The starting design was a nanobody, a single antibody domain of 119 residues, posed against UPF0235 protein BHK69_03685 from Alphaproteobacteria. Each chain is numbered sequentially from its first residue, not by an antibody scheme.

Target sequence: MPAWRESPDGLLLSVRLTPRGGRDGLDGVETLADGREVLKVRVRASPSDGEANAALVALLAKLLGLPRSRVTLVAGASARSKTVLLEGDSATLLARLAAFLAAG
Starting nanobody: QVQLQESGGGLVQAGGSLRLSCAASGITAEVLISAWYRQTPGKQRERIAIITRAGEIKYVDSVKGRFTISRDDAKNTMYLQMNSLIPEDTAVYYCNLVTLDSRGFEDFWGRGTQVTVSS

Modelled complex:
Amino acid sequence: MPAWRESPDGLLLSVRLTPRGGRDGLDGVETLADGREVLKVRVRASPSDGEANAALVALLAKLLGLPRSRVTLVAGASARSKTVLLEGDSATLLARLAAFLAAG
Amino acid sequence: QVQLQESGGGLVQAGGSLRLSCAASGITAEVLISAWYRQTPGKQRERIAIITRAGEIKYVDSVKGRFTISRDDAKNTMYLQMNSLIPEDTAVYYCNLVTLDSRGFEDFWGRGTQVTVSS
């Protein structure tokens, strides 16, 4: 199962967040033991839930050219595994994600 | 199998109120998103309210302050309280759930309920 899924609102992402990662960025896609894919993301922010979550939202908004109001934490507020909704044209958002992953 | 059934639509005078319900059955996966959409003829379906498992609640500007999304997890039902209705709120209203399990994300949609606001 891919790390992302198109929806009428935009794009749903499965994310694995690593706080205190030395830099903010996307670390590629990892396949979990059950066959699901996740997008690995690092942030410099501390592991406290509010700071790491805010950093994740800010990073995705910046990378995808979205206002922060269009990036919503859906689940996993206290876990490394998180689900995020990106509002916008899903094909455009996916193309931007793919370009960043290819450049890294 | 998951089934969603909207109820509570109908004809109402401008300024009035309606409460829509969405009853869900057959849910076996974790519900991440509960949302209401609406669609007018000739336009794309618009998400107007969302409540997420993480506790985020958002509305589009056109309904903010007038509509309230809520859910009753014990009954597997979500609601949309619609106050101060205006003719522009006339649409078919759909409920939507997004779930996640080991097979991935899955969308479920109700069949829709018509809301008509007369002047």

The nanobody sat on the target with all three of its variable loops (the CDRs) and part of its framework. From CDR1, Leu32 lay against the target's Val74 and Thr83, and Ile33 against Val74. CDR2 ran alongside the same strand: Arg53 and Ala54 paired backbone to backbone with Val74, Thr52 rested on Val74, and Lys58 hydrogen-bonded to Thr72 and to the backbone of Ser69. In CDR3, Phe105 covered the target's Arg5, Leu12 and Thr83, while Asp107 formed a salt bridge with Arg5. From the framework, Tyr37 hydrogen-bonded to Asp9, and Arg47 formed salt bridges with Asp9 and Glu87. Structures and outcomes alike were computed with a structure prediction model; nothing here was measured.

The first mutant carried T52L in CDR2 and F105Y in CDR3. Relative to the incumbent, its predicted binding deteriorated sharply, so the starting design stayed. Thr52 had rested on the target's Val74, and Phe105 on Arg5, Leu12 and Thr83. The model could not place the mutant with confidence, so there were no new contacts to read. One inference is that leucine, larger than threonine, was too big for position 52.

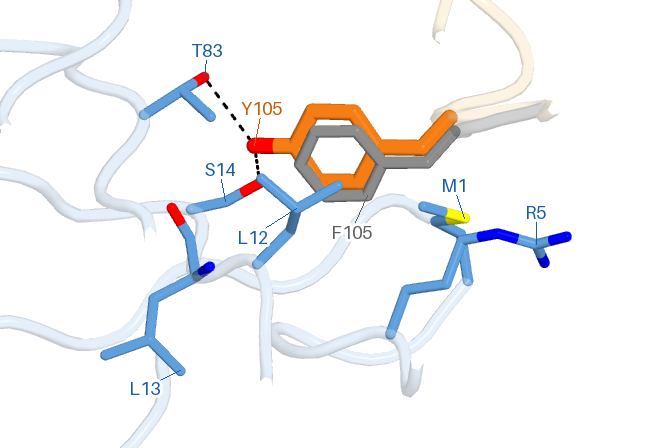
Close-up of F105Y, with the old side chain in gray, the new one in orange and the target's Met1, Arg5, Leu12, Leu13, Ser14 and Thr83 in blue. Here and below, any dashes link polar atoms that lie close in one sampled model; the description keeps to bonds found in a majority of the models.

The next mutant combined L32A in CDR1 with R103S in CDR3. In the simulated complex it was predicted to bind far less favorably than the incumbent, which was kept. Leu32 had lain against the target's Val74 and Thr83, whereas Arg103 only grazed Met1. No reliable placement came back for the pair. Alanine has much less greasy surface than leucine, which may be part of the reason.

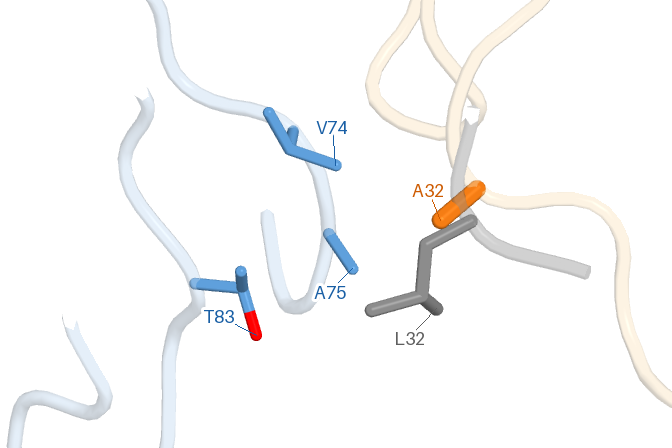
Close-up of L32A, with the target's Val74, Ala75 and Thr83.

Then came L32M in CDR1 with K58Y in CDR2. With both swaps applied, binding was presumably much reduced, and the incumbent stood. Lys58 had hydrogen-bonded to the target's Thr72 and to the backbone of Ser69; Leu32 had covered Val74 and Thr83. The mutant's pose was too uncertain to show what replaced those contacts. Methionine is still greasy, but tyrosine lacks lysine's positive charge, a loss that probably mattered.

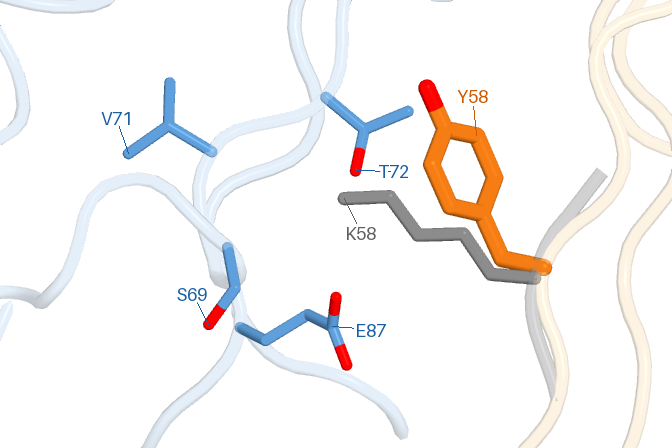
Close-up of K58Y, with the variant laid onto the earlier design's pose, near the target's Ser69, Val71, Thr72 and Glu87.

The next mutant paired T52V in CDR2 with E106S in CDR3. The predicted effect was favorable for binding, and both swaps were carried forward in a new incumbent. Val52 kept the contact with the target's Val74 and added one with Thr72, while residue 106 only brushed Arg5 before and after. Elsewhere, Lys58 gained a salt bridge with Glu87, Leu32 lost its contact with Val74, and Ala54 lost its contact with Leu73. A greasy side chain plausibly suits the neighborhood of Val74, but the two swaps were never tested apart.

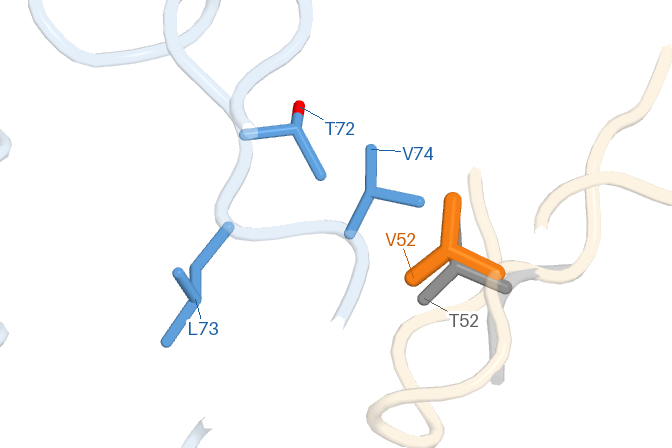
Close-up of T52V, with the target's Thr72, Leu73 and Val74.

S102G and R103S followed, side by side in CDR3. Relative to the incumbent, predicted binding deteriorated, though not drastically, and neither swap was kept. Ser102 had touched the target's Met1 and Arg36 only lightly, and Arg103 had done the same with Met1. Gly102 and Ser103 kept those same light touches, so the contacts don't explain the loss.

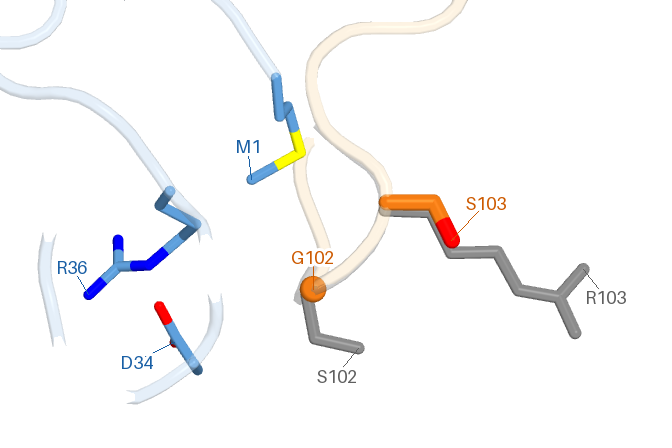
Close-up of S102G and R103S, with the target's Met1, Asp34 and Arg36.

R103Y and G104R were tried next in the same loop. In the simulated complex this mutant was predicted to bind less favorably than the incumbent, which remained in place. Yet Tyr103 made more contacts than Arg103 had: it lay against the target's Met1, Asp34 and Gly35, and its side chain hydrogen-bonded to the backbone of Asp34. Residue 104 stayed at the margin, near Met1. The contact list offers no explanation, and it is a useful reminder that extra contacts need not bring a better prediction.

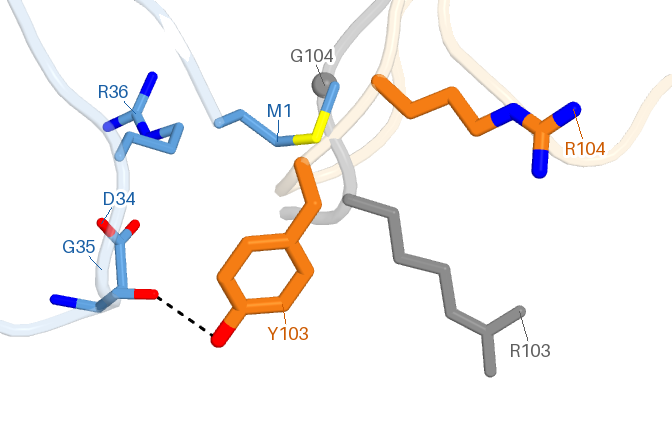
Close-up of R103Y and G104R, with the target's Met1, Asp34, Gly35 and Arg36.

The next mutant held three swaps: L32F in CDR1, with R103N and D107N in CDR3. With these applied, binding was presumably reduced by a wide margin, and the incumbent was retained. Leu32 had rested on the target's Thr83, and Asp107 had formed a salt bridge with Arg5. The model gave no trustworthy pose for the trio. Asparagine carries no charge, so it could not have kept that salt bridge, a likely contributor.

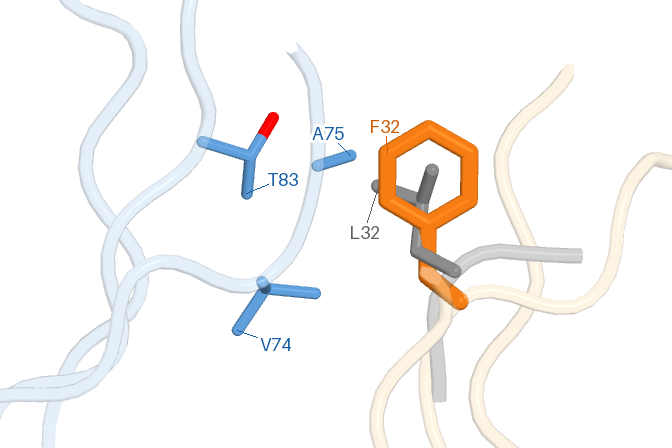
Close-up of L32F, with the target's Val74, Ala75 and Thr83.

V52L in CDR2 was then joined to R103N in CDR3. The predicted effect was strongly unfavorable for binding, so Val52 and Arg103 stayed. Val52 had been in contact with the target's Thr72 and Val74, and Arg103 had little contact with anything. The mutant's placement was left unresolved. Leucine is as greasy as valine but larger, so size again looks like the likelier problem at 52.

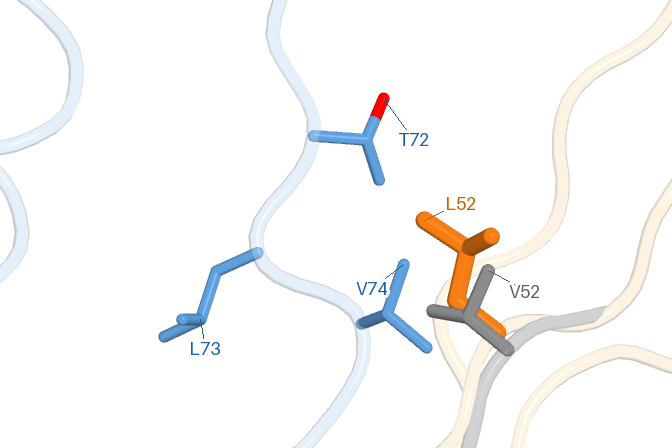
Close-up of V52L, with the variant laid onto the earlier design's pose, near the target's Thr72, Leu73 and Val74.

Next, L32P in CDR1, R53S in CDR2 and V98I in CDR3 were made together. Relative to the incumbent, predicted binding deteriorated greatly, and none was carried forward. Leu32 had covered the target's Thr83; Arg53 had rested on Ala75 while its backbone paired with Val74; Val98 had just reached Leu12. No dependable pose emerged. Proline is smaller than leucine and may have covered less of the surface, though three swaps at once leave the cause open.

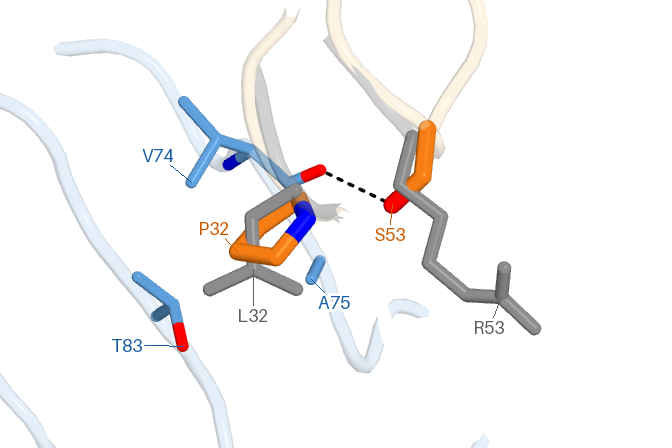
Close-up of R53S and L32P, with the target's Val74, Ala75 and Thr83.

The mutant after that had A54L in CDR2 and G104M in CDR3. In the simulated complex it was predicted to bind far less favorably than the incumbent, which was kept. Ala54 had sat directly on the target's Val74, with its backbone hydrogen-bonded there, while Gly104 had merely neared Met1. The new arrangement could not be modelled confidently. Leucine's added bulk, so close to the target's strand, is a reasonable suspect.

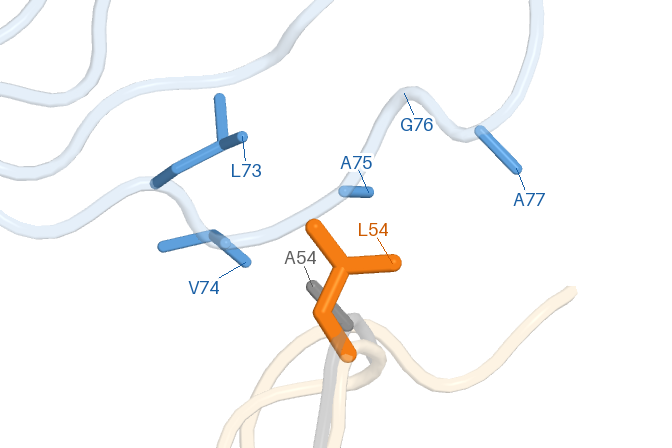
Close-up of A54L, with the target's Leu73, Val74, Ala75, Gly76 and Ala77.

L32T, A54I and F105Q were then combined, one swap in each CDR. With all three applied, binding was presumably reduced, and heavily; the incumbent stood. Leu32 had met the target's Thr83, and Ala54 had met Val74. Phe105 had covered Arg5, Leu12 and Thr83, with its backbone hydrogen-bonded to Arg5. The prediction settled on no clear pose. Glutamine is polar and has no aromatic ring, so it was probably a poor stand-in beside Leu12.

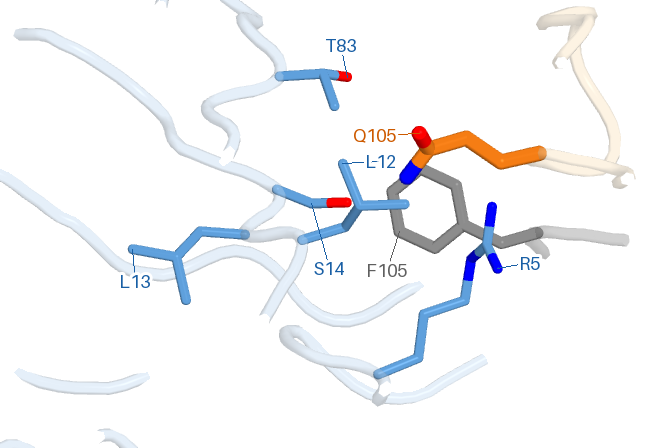
Close-up of F105Q, with the target's Arg5, Leu12, Leu13, Ser14 and Thr83.

L32R in CDR1 came next, with D101L and R103K in CDR3. The predicted effect was markedly unfavorable for binding, and no swap was kept. Leu32 had rested on the target's Thr83, while Asp101 and Arg103 had only skirted Arg36 and Met1. Again the contacts of the mutant could not be read with any confidence. Arginine puts a charge where a greasy side chain had been, which likely cost something.

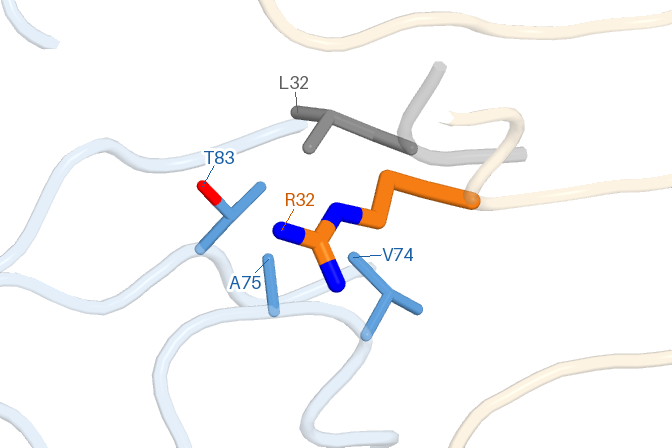
Close-up of L32R, with the target's Val74, Ala75 and Thr83.

K58D in CDR2 was paired with G104P in CDR3. Relative to the incumbent, predicted binding deteriorated severely, so Lys58 and Gly104 remained. Lys58 had hydrogen-bonded to the target's Thr72 and to the backbone of Ser69, and had formed a salt bridge with Glu87. The mutant yielded no firm pose. Aspartate reverses the charge, and would be expected to repel Glu87 rather than attract it.

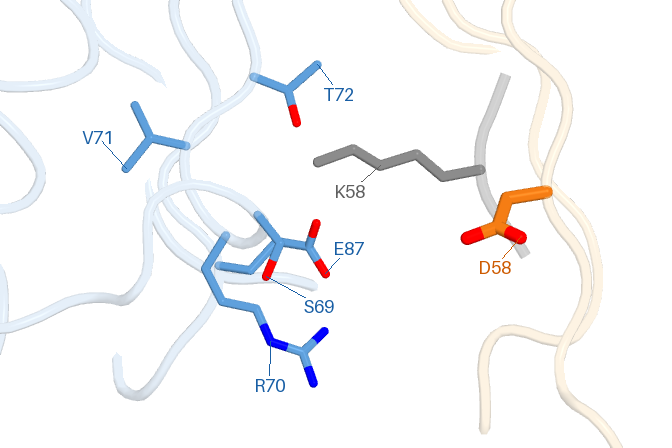
Close-up of K58D, with the target's Ser69, Arg70, Val71, Thr72 and Glu87.

The next mutant brought together R53E in CDR2 with V98T and D101G in CDR3. In the simulated complex it was predicted to bind more favorably than the incumbent, and all three swaps were carried forward. Glu53 kept the backbone pairing with the target's Val74 and the contact with Ala75. Thr98 lightly touched Arg5 as well as Leu12, Gly101 stayed at the edge of Arg36, and Tyr37 no longer lay against Asp9. These small changes don't account for the gain, nor can it be assigned to any one swap.

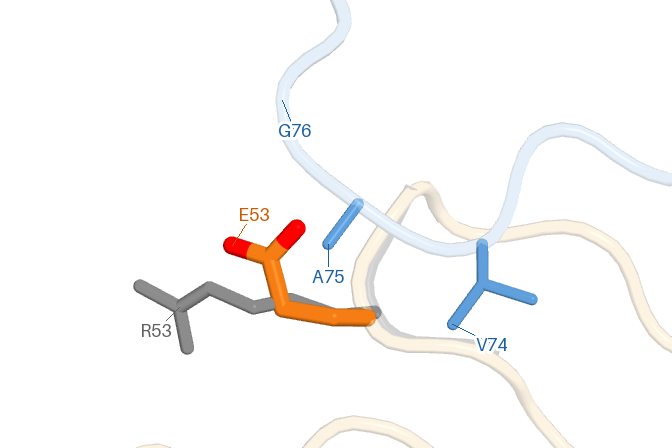
Close-up of R53E, with the target's Val74, Ala75 and Gly76.

I33F in CDR1 was then tried with K58H in CDR2. With both applied, binding was presumably much reduced, and the incumbent held. This mutant did have a readable pose. Phe33 kept Ile33's contacts with the target's Leu12 and Val74, but His58 only grazed Thr72, losing lysine's hydrogen bonds and its salt bridge with Glu87. Glu53 gained a hydrogen bond to the backbone of Gly76, while Ala54 lost its backbone bond to Val74. The loss of Lys58's polar contacts is the plainest candidate cause.

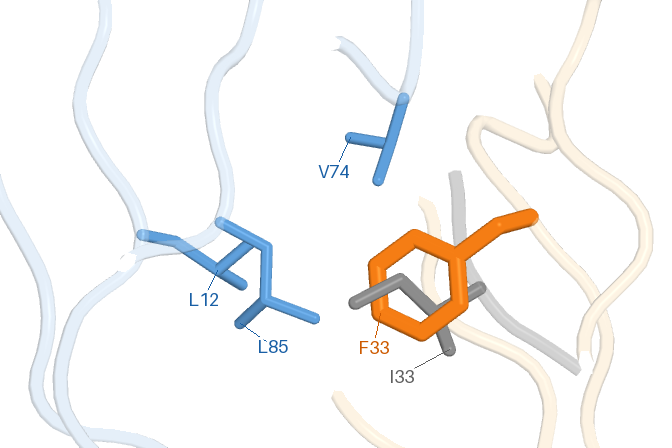
Close-up of I33F, with the target's Leu12, Val74 and Leu85.

Another mutant carried E53D and E56L in CDR2, with S102Y in CDR3. The predicted effect was very unfavorable for binding, and the incumbent was kept. Glu53 had rested on the target's Ala75, with its backbone paired to Val74, and Glu56 had lain against Thr72. No pose could be trusted for the mutant. Aspartate keeps glutamate's charge but is shorter, so reach may matter at 53.

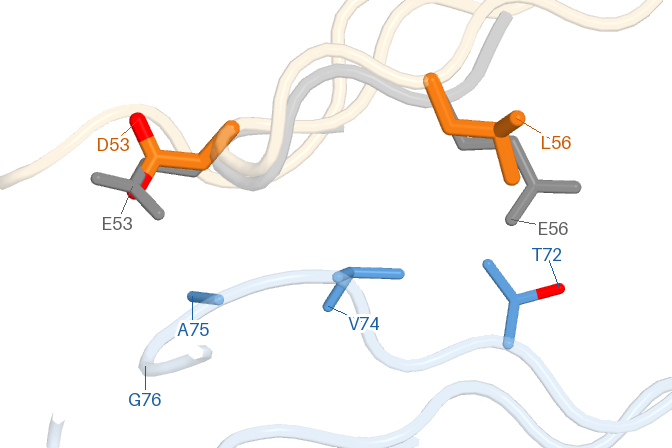
Close-up of E53D and E56L, with the target's Thr72, Val74, Ala75 and Gly76.

The best design overall was therefore the start plus T52V, E106S, R53E, V98T and D101G. It was predicted to bind far better than the start, with moderate confidence in its interface.

Final nanobody: QVQLQESGGGLVQAGGSLRLSCAASGITAEVLISAWYRQTPGKQRERIAIIVEAGEIKYVDSVKGRFTISRDDAKNTMYLQMNSLIPEDTAVYYCNLTTLGSRGFSDFWGRGTQVTVSS

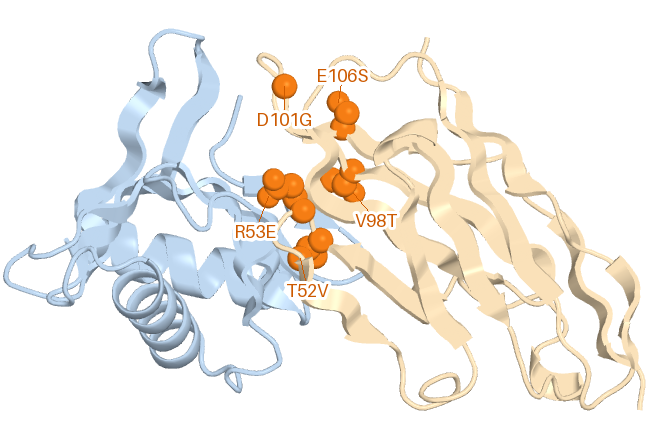
The whole final complex, with the target in pale blue, the binder in pale orange and the side chains that differ from the start as orange spheres.

What, then, does this target want from a binder? Along its Thr72 to Ala75 strand, the predictions favor a compact, greasy side chain at binder position 52, where valine was in a favored mutant and leucine twice in unfavored ones. They favor a small one at 54, where alanine outlasted leucine and isoleucine. At 53, glutamate was in a favored mutant, while the shorter serine and aspartate were not. Position 58 calls for lysine, whose charge can meet Glu87; tyrosine, aspartate and histidine all appeared in mutants predicted to be much weaker.

Around Leu12 and Thr83, the predictions favor leucine at 32, where six replacements all fared badly, and phenylalanine at 105, rather than tyrosine or glutamine. An acid at 107 suits the target's Arg5. Tyr37 and Arg47, which reach Asp9 and Glu87, were never varied and are best left alone. The things to avoid are bulk at 52 or 54, a lost or reversed charge at 58, and the assumption that new contacts near Met1 and Asp34 must help. Since every mutant combined swaps, each of these lessons is a lead to test singly, not a settled rule.